Q: What are the target and the starting binder?

A: The target is a NIPSNAP domain-containing protein from Flavobacteriales, possibly a single domain of it: MKKLYLQIVLAFISFSLNAQIYTEVEEVTLKEGTESDYEAFESFWGVVKEKMISDGYQDGWFIWKVDPTSFDGNPWADYLIVNVYKDKSQMESMNNKPQSWWVDYMKKAHKGKTKRSVIKKYTNETINNKYREKSVTYTNQRISDLSGGGNPSKGLVGYYHGIEQLNDDYIDFELKFFRELHKGRKLWWEVNKISDRSDNAYKPVTHMIFEINDENAPSLESNFTNEMMIKYGQTTRKIHGTLKTTLVNWRWQ

The starting binder is a nanobody: EVQLVESGGGLVQPGGSLRLSCAASGRISSVVLMGWYRQAPGKGRELVAGIFRRGSFTGYADSVKGRFTISRDNAKNTLYLQMNSLRPEDTAVYYCAFIELRGLRSGGIYPKYWGQGTLVTVSS

Structure prediction before any mutation:
């Protein structure tokens, strides 16, 4: 028993060290008049995504509603859809699925759970793009993350930042200085390098940060060295914009 | 390995000036911040001026702002501290220190490399 547990732990450690998380983030702008129906449509997809995660096609799916006060009242999206993959291979395995595969898969995922007429309705709405006026996508490679513990819950507030790296110190400051400051102060924090994007995507950003603050976090202790490091670290990158979001639906493992 | 050697300390009258130098040898590619610290009798070491290796971003403690100027010569790997309008309370051992980011996981910012120090005495 003890020897078996040690071998299992070593196997997980080795696998984890070789894995590189990938995410696909979709910035969605809704068609006028579809706002009240959209979250129900995404709930239909939640059942599909639950099966996809169980079948090993992806590791997570998160729907974030953008607060309309974001970016001085002019946010560039209504929702963020985040798909999480354990590695690049898992992400790429989905690229070759034809529409007929998806139609069949949606039906299979809902079988025994959802009326046939409702399955037909939401399948048609997917195929015909009832909801999306605009869709912008980014492929992200996770560089680092930090968990303060806990699980996703409805209404969690997250902040999505578009980042431009300005000099070669940026990543060292994110990983070795700012990440240390976040310990005990964030429920979640991640930094991603943008590895690909749709043709209509905003071009100047190089990285994405997503974070969930701990409302009970203590204030940072002030000293001259930390203040200098923070001020300089902020000059290593530019924040092009921030969306305040709330979590409305998810599936994960 | 980085080695730091300070020079330029001495005895000076109030209102006078001194220029400290810090010669560095070795590879500094992992150094992010180069600083002058001082330690007065019975006190801890405090950062008085810093300059980042990349760019010209500088910072000064309030007690020396406007009187001290930090600069560097990258070709010579030398850090300077010009101290003007010196006061008796500036009397201290001055240390050159270089900071790498790798030591930050322990929750503090501690210079990895220190010189041996140079004494500055401001007295009438």
């Amino acid at each position: 028993m003890k020897k078996l547990y040690l071998q299992i732990v070593l196997a997980f450690i080795s696998f984890s060290l070789n894995a590189q998380i990938y995410t696909e983030v979709e910035e969605v702008t809704l068609k006028e008049g579809t706002e009240s129906d959209y979250e129900a449509f995404e709930s239909f997809w939640g059942v599909v995504k639950e099966k996809m995660i169980s079948d090993g096609y992806q590791d997570g799916w998160f729907i974030w509603k953008v607060d309309p006060t974001s970016f001085d009242g002019n946010p560039w999206a209504d929702y963020l859809i985040v798909n999480v993959y354990k590695d690049k291979s898992q992400m790429e395995s989905m690229n070759n699925k034809p529409q007929s595969w998806w139609v069949d898969y949606m039906k299979k995922a809902h079988k025994g759970k959802t009326k046939r007429s409702v399955i037909k309705k939401y399948t048609n709405e997917t195929i015909n793009n009832k909801y999306r006026e605009k869709s912008v996508t980014y492929t992200n490679q996770r560089i680092s993350d930090l968990s303060g513990g806990g699980n996703p819950s409805k209404g969690l507030v997250g902040y999505y930042h578009g980042i431009e790296q300005l000099n070669d110190d940026y990543i060292d400051f994110e990983l070795k200085f700012f990440r240390e400051l976040h310990k005990g102060r964030k429920l979640w924090w991640e930094v991603n390098k943008i590895s690909d994007r749709s043709d209509n995507a905003y071009k100047p950003v190089t990285h994405m940060i997503f974070e969930i603050n701990d409302e009970n976090a203590p204030s940072l202790e002030s000293n001259f060295t930390n203040e200098m490091m923070i001020k300089y670290g902020q000059t290593t990158r530019k924040i092009h914009g921030t969306l305040k979001t709330t979590l409305v639906n998810w599936r994960w493992q | 390995e980085v080695q730091l050697v300070e020079s330029g300390g001495g005895l000076v009258q109030p209102g006078g000036s001194l220029r400290l130098s810090c010669a560095a040898s070795g590879r500094i590619s992992s150094v992010v911040l180069m600083g002058w610290y001082r330690q007065a009798p019975g006190k801890g070491r405090e950062l008085v001026a810093g300059i980042f290796r990349r760019g010209s971003f500088t910072g000064y403690a309030d007690s020396v702002k406007g009187r001290f100027t930090i600069s560097r010569d990258n070709a010579k790997n030398t850090l300077y501290l010009q101290m003007n309008s010196l006061r008796p309370e500036d009397t201290a051992v001055y240390y050159c220190a270089f900071i790498e980011l790798r030591g930050l996981r322990s929750g503090g910012i501690y210079p990895k490399y220190w010189g041996q120090g140079t004494l500055v005495t401001v007295s009438s």

All structures and outcomes here come from a structure prediction model, without experimental confirmation.

Q: Where is the site?

A: Mostly on two helical stretches of the target, D169 to L181 and F224 to T235, which offer aromatics and methionines bordered by charged residues. Numbering is sequential along each chain, with no antibody scheme. Every residue cited from 168 upward is the target's, and lower numbers are the binder's.

Q: What do F52->I in CDR2 and I99->L in CDR3 do to the starting design?

A: Predicted affinity is essentially unchanged. Binder F52 lies against target M228, M229 and Y232, and the smaller isoleucine keeps M228 and Y232. L99 only grazes M229. Elsewhere V32 gains M229, while F57 loses T235 and I109 loses F177, so gains and losses may cancel. The starting design remains the incumbent, the best so far.

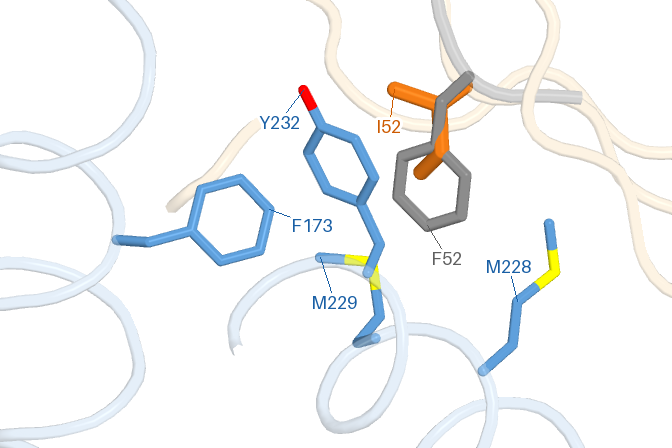
F52->I beside target F173, M228, M229 and Y232, with the old side chain gray, the new one orange and target residues blue. Here and below, any dashes link polar atoms that lie close in one sampled model; the text counts only contacts that most of the models share.

Q: What about L101->N in CDR3?

A: The calculation strongly disfavors it. The leucine rests against target D172, F173 and K176, and with asparagine the binder has no reliable placement. In this setting, a polar amide probably cannot replace the hydrophobic cover over F173.

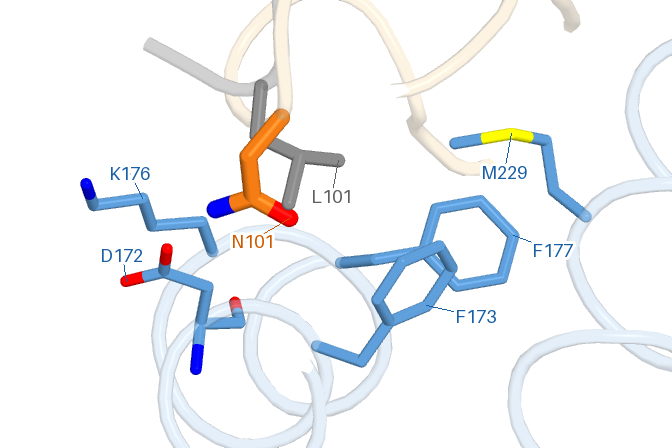
L101->N, overlaid on the earlier pose, near target D172, F173, K176, F177 and M229.

Q: How does the CDR2 pair R53->I and F57->W fare?

A: Predicted affinity falls. R53 only brushes target D169, whereas F57 sits against K231, Y232 and T235. The candidate's pose is uncertain. Tryptophan may be too bulky, or the positive charge near D169 may be missed, but the two effects cannot be separated.

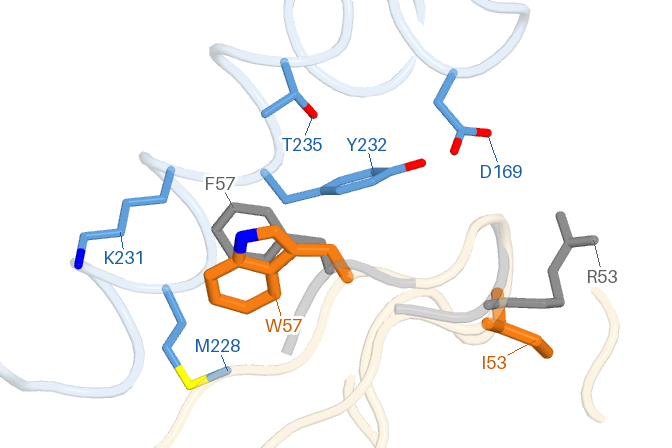
F57->W and R53->I with target D169, M228, K231, Y232 and T235.

Q: And R102->A in CDR3?

A: This is favored by the calculation and becomes the incumbent. Neither arginine nor alanine holds a steady contact with the target, and binder R54 even loses its salt bridge to D168. The contacts do not explain the gain.

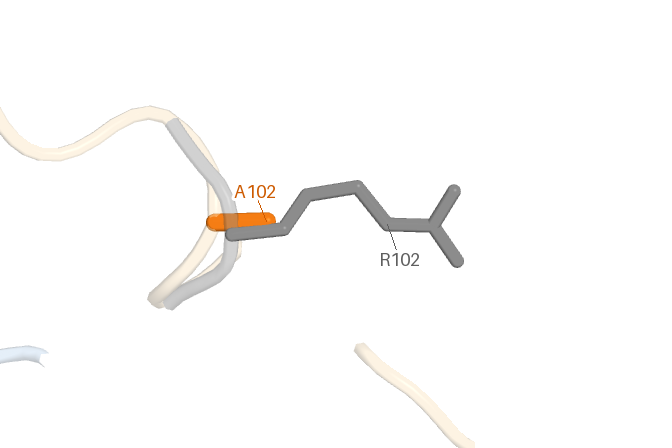
R102->A, with no target residue near enough to draw.

Q: With A102 in place, what comes of L33->F in CDR1 and G50->D in CDR2?

A: Predicted affinity falls sharply. In the incumbent, L33 meets target M229 and G50 skims M228, while the candidate cannot be placed with confidence. Both substitutions add bulk near the methionines and one adds charge, so either could be responsible.

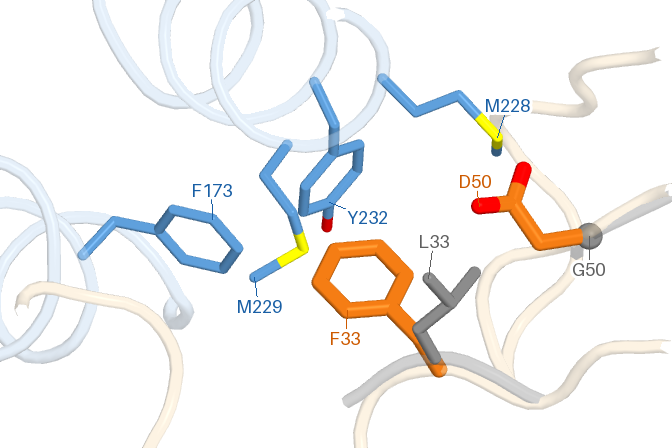
L33->F and G50->D, overlaid on the earlier pose, near target F173, M228, M229 and Y232.

Q: What does G50->K do alone?

A: It is heavily disfavored. The light touch of glycine on target M228 gives way to an unreliable pose. Candidates with either charge here do poorly, suggesting little tolerance for a larger, charged residue.

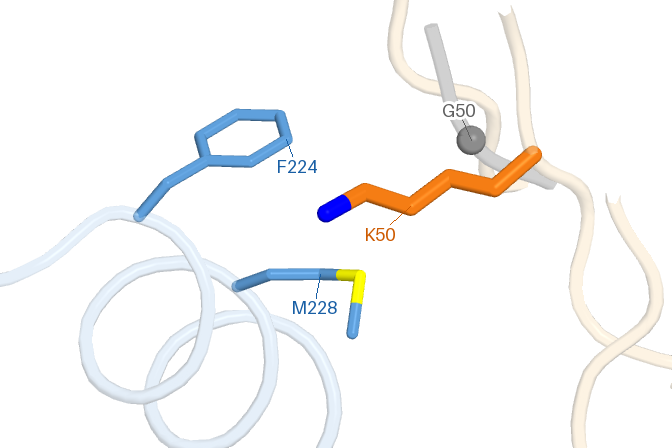
G50->K beside target F224 and M228.

Q: What happens with G55->S in CDR2?

A: Predicted affinity rises, and the serine is carried forward with A102. Glycine has no lasting target contact, but serine reaches Y232. Binder F52 also gains F173, and R54 recovers its salt bridge to D168. A small side chain plausibly fills space beside the tyrosine and steadies the loop.

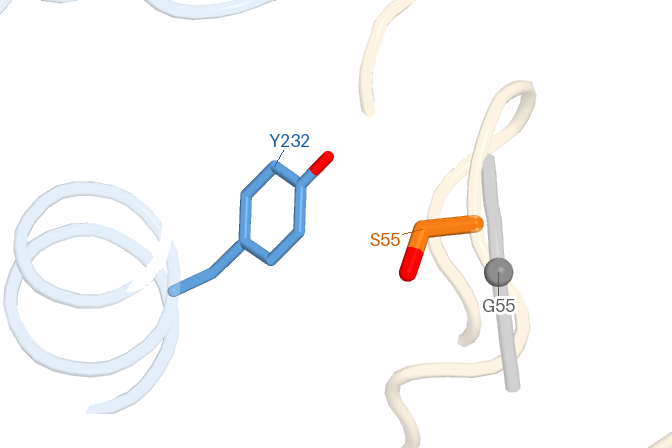
G55->S beside target Y232.

Q: How about F52->H together with L104->F in CDR3?

A: The pair is disfavored by a wide margin. H52 hydrogen-bonds to the backbone of target M228 and touches K231 and Y232, but gives up the phenylalanine's contacts with F173 and M229. F104 adds M229 and Y232 to the leucine's contact with F177. R54 loses its D168 salt bridge, and F57 loses Y232. A polar ring may suit this hydrophobic patch poorly, though neither substitution is isolated.

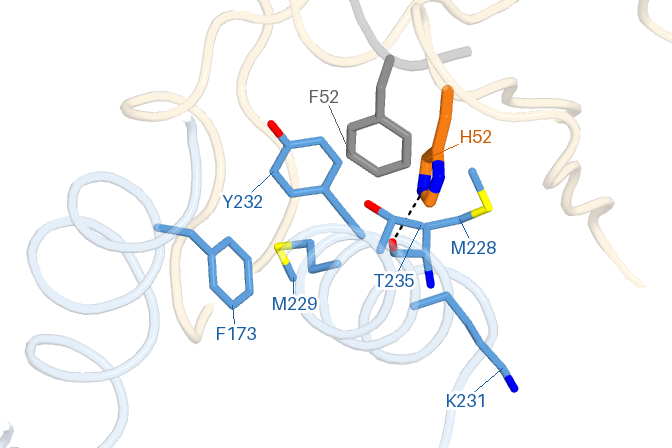
F52->H among target F173, M228, M229, K231, Y232 and T235.

Q: What follows from L33->H and G59->K, the latter in CDR2?

A: A large fall in predicted affinity. L33 touches target M229 and G59 lies lightly against F224 and M228, but the candidate has no dependable pose. Both substitutions bring polar groups to a nonpolar surface, a possible cause that cannot be pinned on either.

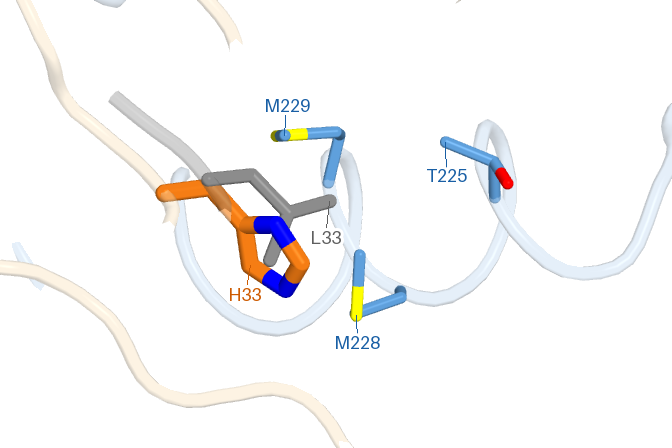
L33->H near target T225, M228 and M229.

Q: And G59->I with L101->I?

A: The calculation weighs heavily against them. I59 makes fuller contact with target F224 and M228 than glycine does, and I101 keeps the leucine's partners, D172, F173 and K176. However, the pose shifts: L33 loses M229, framework L47 loses T225 and F52 loses M228, while L104 gains F173 and M229. Added bulk at 59 or altered branching at 101 may displace the binder.

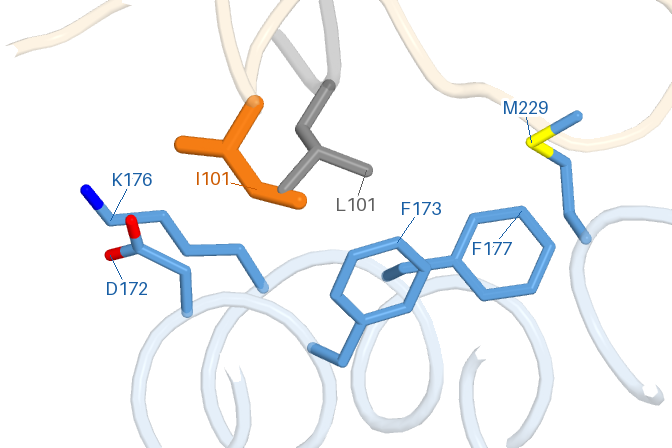
L101->I with target D172, F173, K176, F177 and M229.

Q: What is the effect of I109->L in CDR3?

A: Predicted affinity drops steeply. Isoleucine spans target F177, T225, N226 and M229, whereas leucine keeps only T225 and M229. L104 and S106 gain contacts, but V32 loses F173, L33 loses M229 and L47 loses T225. The two side chains are isomers, so shape is the likely issue.

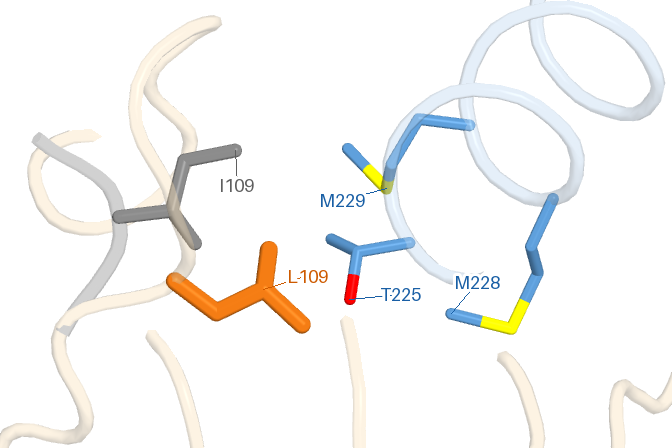
I109->L near target T225, M228 and M229, with the old binder overlaid on the new pose.

Q: What about combining L101->N and L104->F?

A: The calculation favors this candidate, which becomes the incumbent. N101 gives up the leucine's contact with target F173, but hydrogen-bonds to D172, including its backbone, and uses its own backbone to bond with K176. Where L104 touches only F177, F104 also reaches E180, L181, L220 and N226, and forms a backbone-to-backbone hydrogen bond with F177. The backbones of R105 and G107 bond to N226 and N223 respectively, while I109 releases T225 and N226.

Each substitution appears earlier in a strongly disfavored candidate. Together, on this background, they may reseat CDR3 so that the amide finds partners and the ring finds a hydrophobic patch. Neither can take the credit alone.

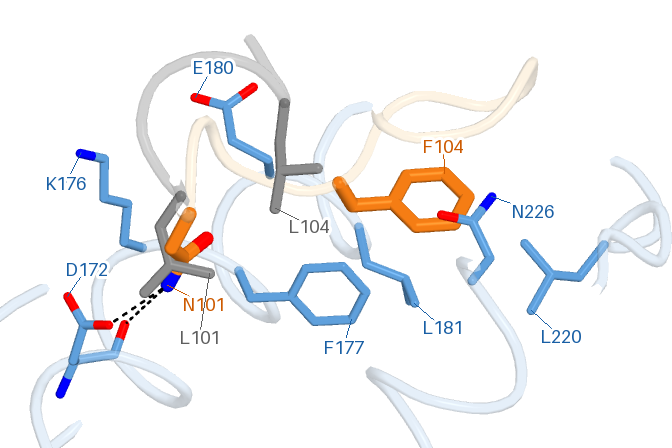
L101->N and L104->F with target D172, K176, F177, E180, L181, L220 and N226.

Q: From there, how do F57->Y and I109->L fare?

A: Predicted affinity is much lower. Y57 keeps target Y232 but loses K231 and T235, and L109 trades F177 for T225 and M229. Despite some new contacts, V32 loses M229, F52 loses F173 and S55 loses Y232. Either substitution could be disturbing the fit.

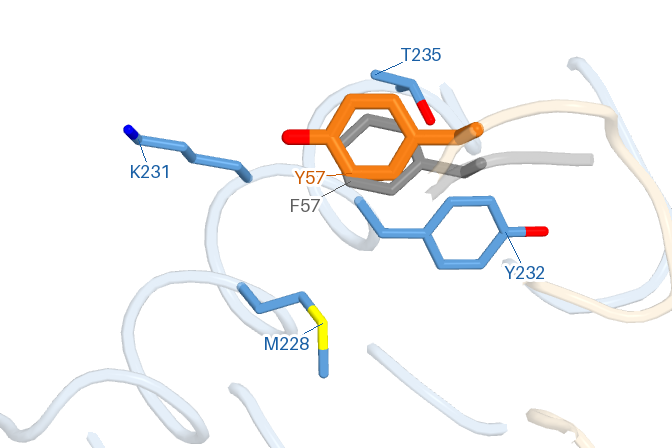
F57->Y with target M228, K231, Y232 and T235, in the candidate also carrying I109->L.

Q: And F57->Y by itself?

A: It is strongly disfavored. Tyrosine retains target K231 and Y232 but loses T235. Over in CDR3, I109 regains T225, but F104 loses L220, N226 and its backbone bond with F177. One added hydroxyl may be enough to nudge the whole binder. The tryptophan candidate's result is also consistent with limited room at 57.

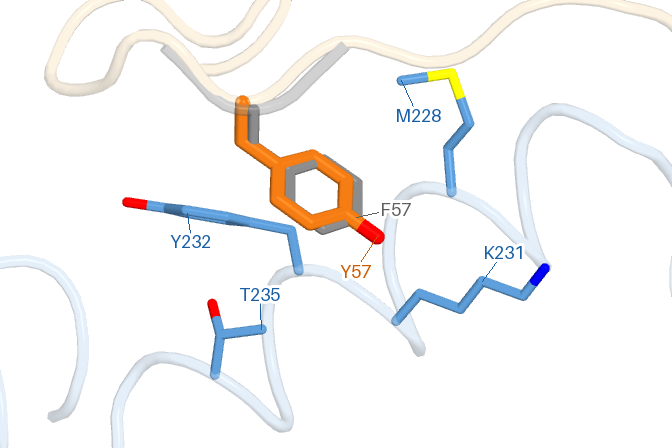
F57->Y alone, with target M228, K231, Y232 and T235.

Q: Which design comes out best?

A: The one carrying G55->S, L101->N, R102->A and L104->F. Its predicted affinity is far above the starting design's, and its interface is modelled with confidence: EVQLVESGGGLVQPGGSLRLSCAASGRISSVVLMGWYRQAPGKGRELVAGIFRRSSFTGYADSVKGRFTISRDNAKNTLYLQMNSLRPEDTAVYYCAFIENAGFRSGGIYPKYWGQGTLVTVSS

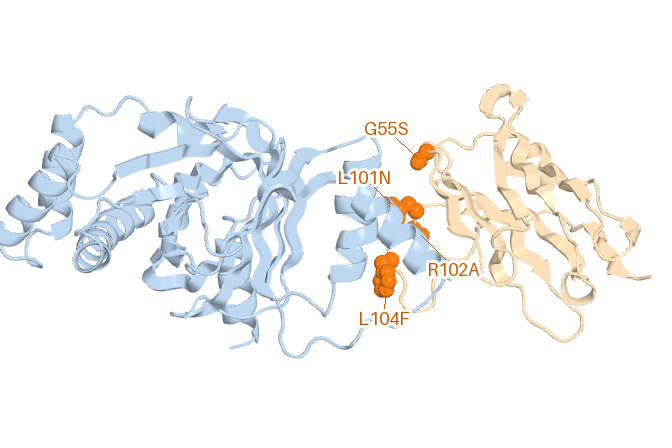
The final complex, with the target pale blue, the binder pale orange and side chains differing from the start as orange spheres.

Q: What does this target want from a binder?

A: The predictions favor a closely fitted hydrophobic center, with binder V32 and F52 on target F173 and M229, F57 against K231, Y232 and T235, and framework L47 and A61 on F224. At the edge, they favor keeping positive R54 by D168 and D169, with a small serine at 55 beside Y232. In CDR3 they favor an amide at 101 paired with an aromatic ring at 104, along with alanine at 102 and isoleucine at 109.

They weigh against lysine at 50, tyrosine at 57, leucine at 109 and asparagine at 101 without its partner. Larger or more polar residues at 33 and 59, and histidine at 52, also look unpromising, though that evidence comes only from paired substitutions.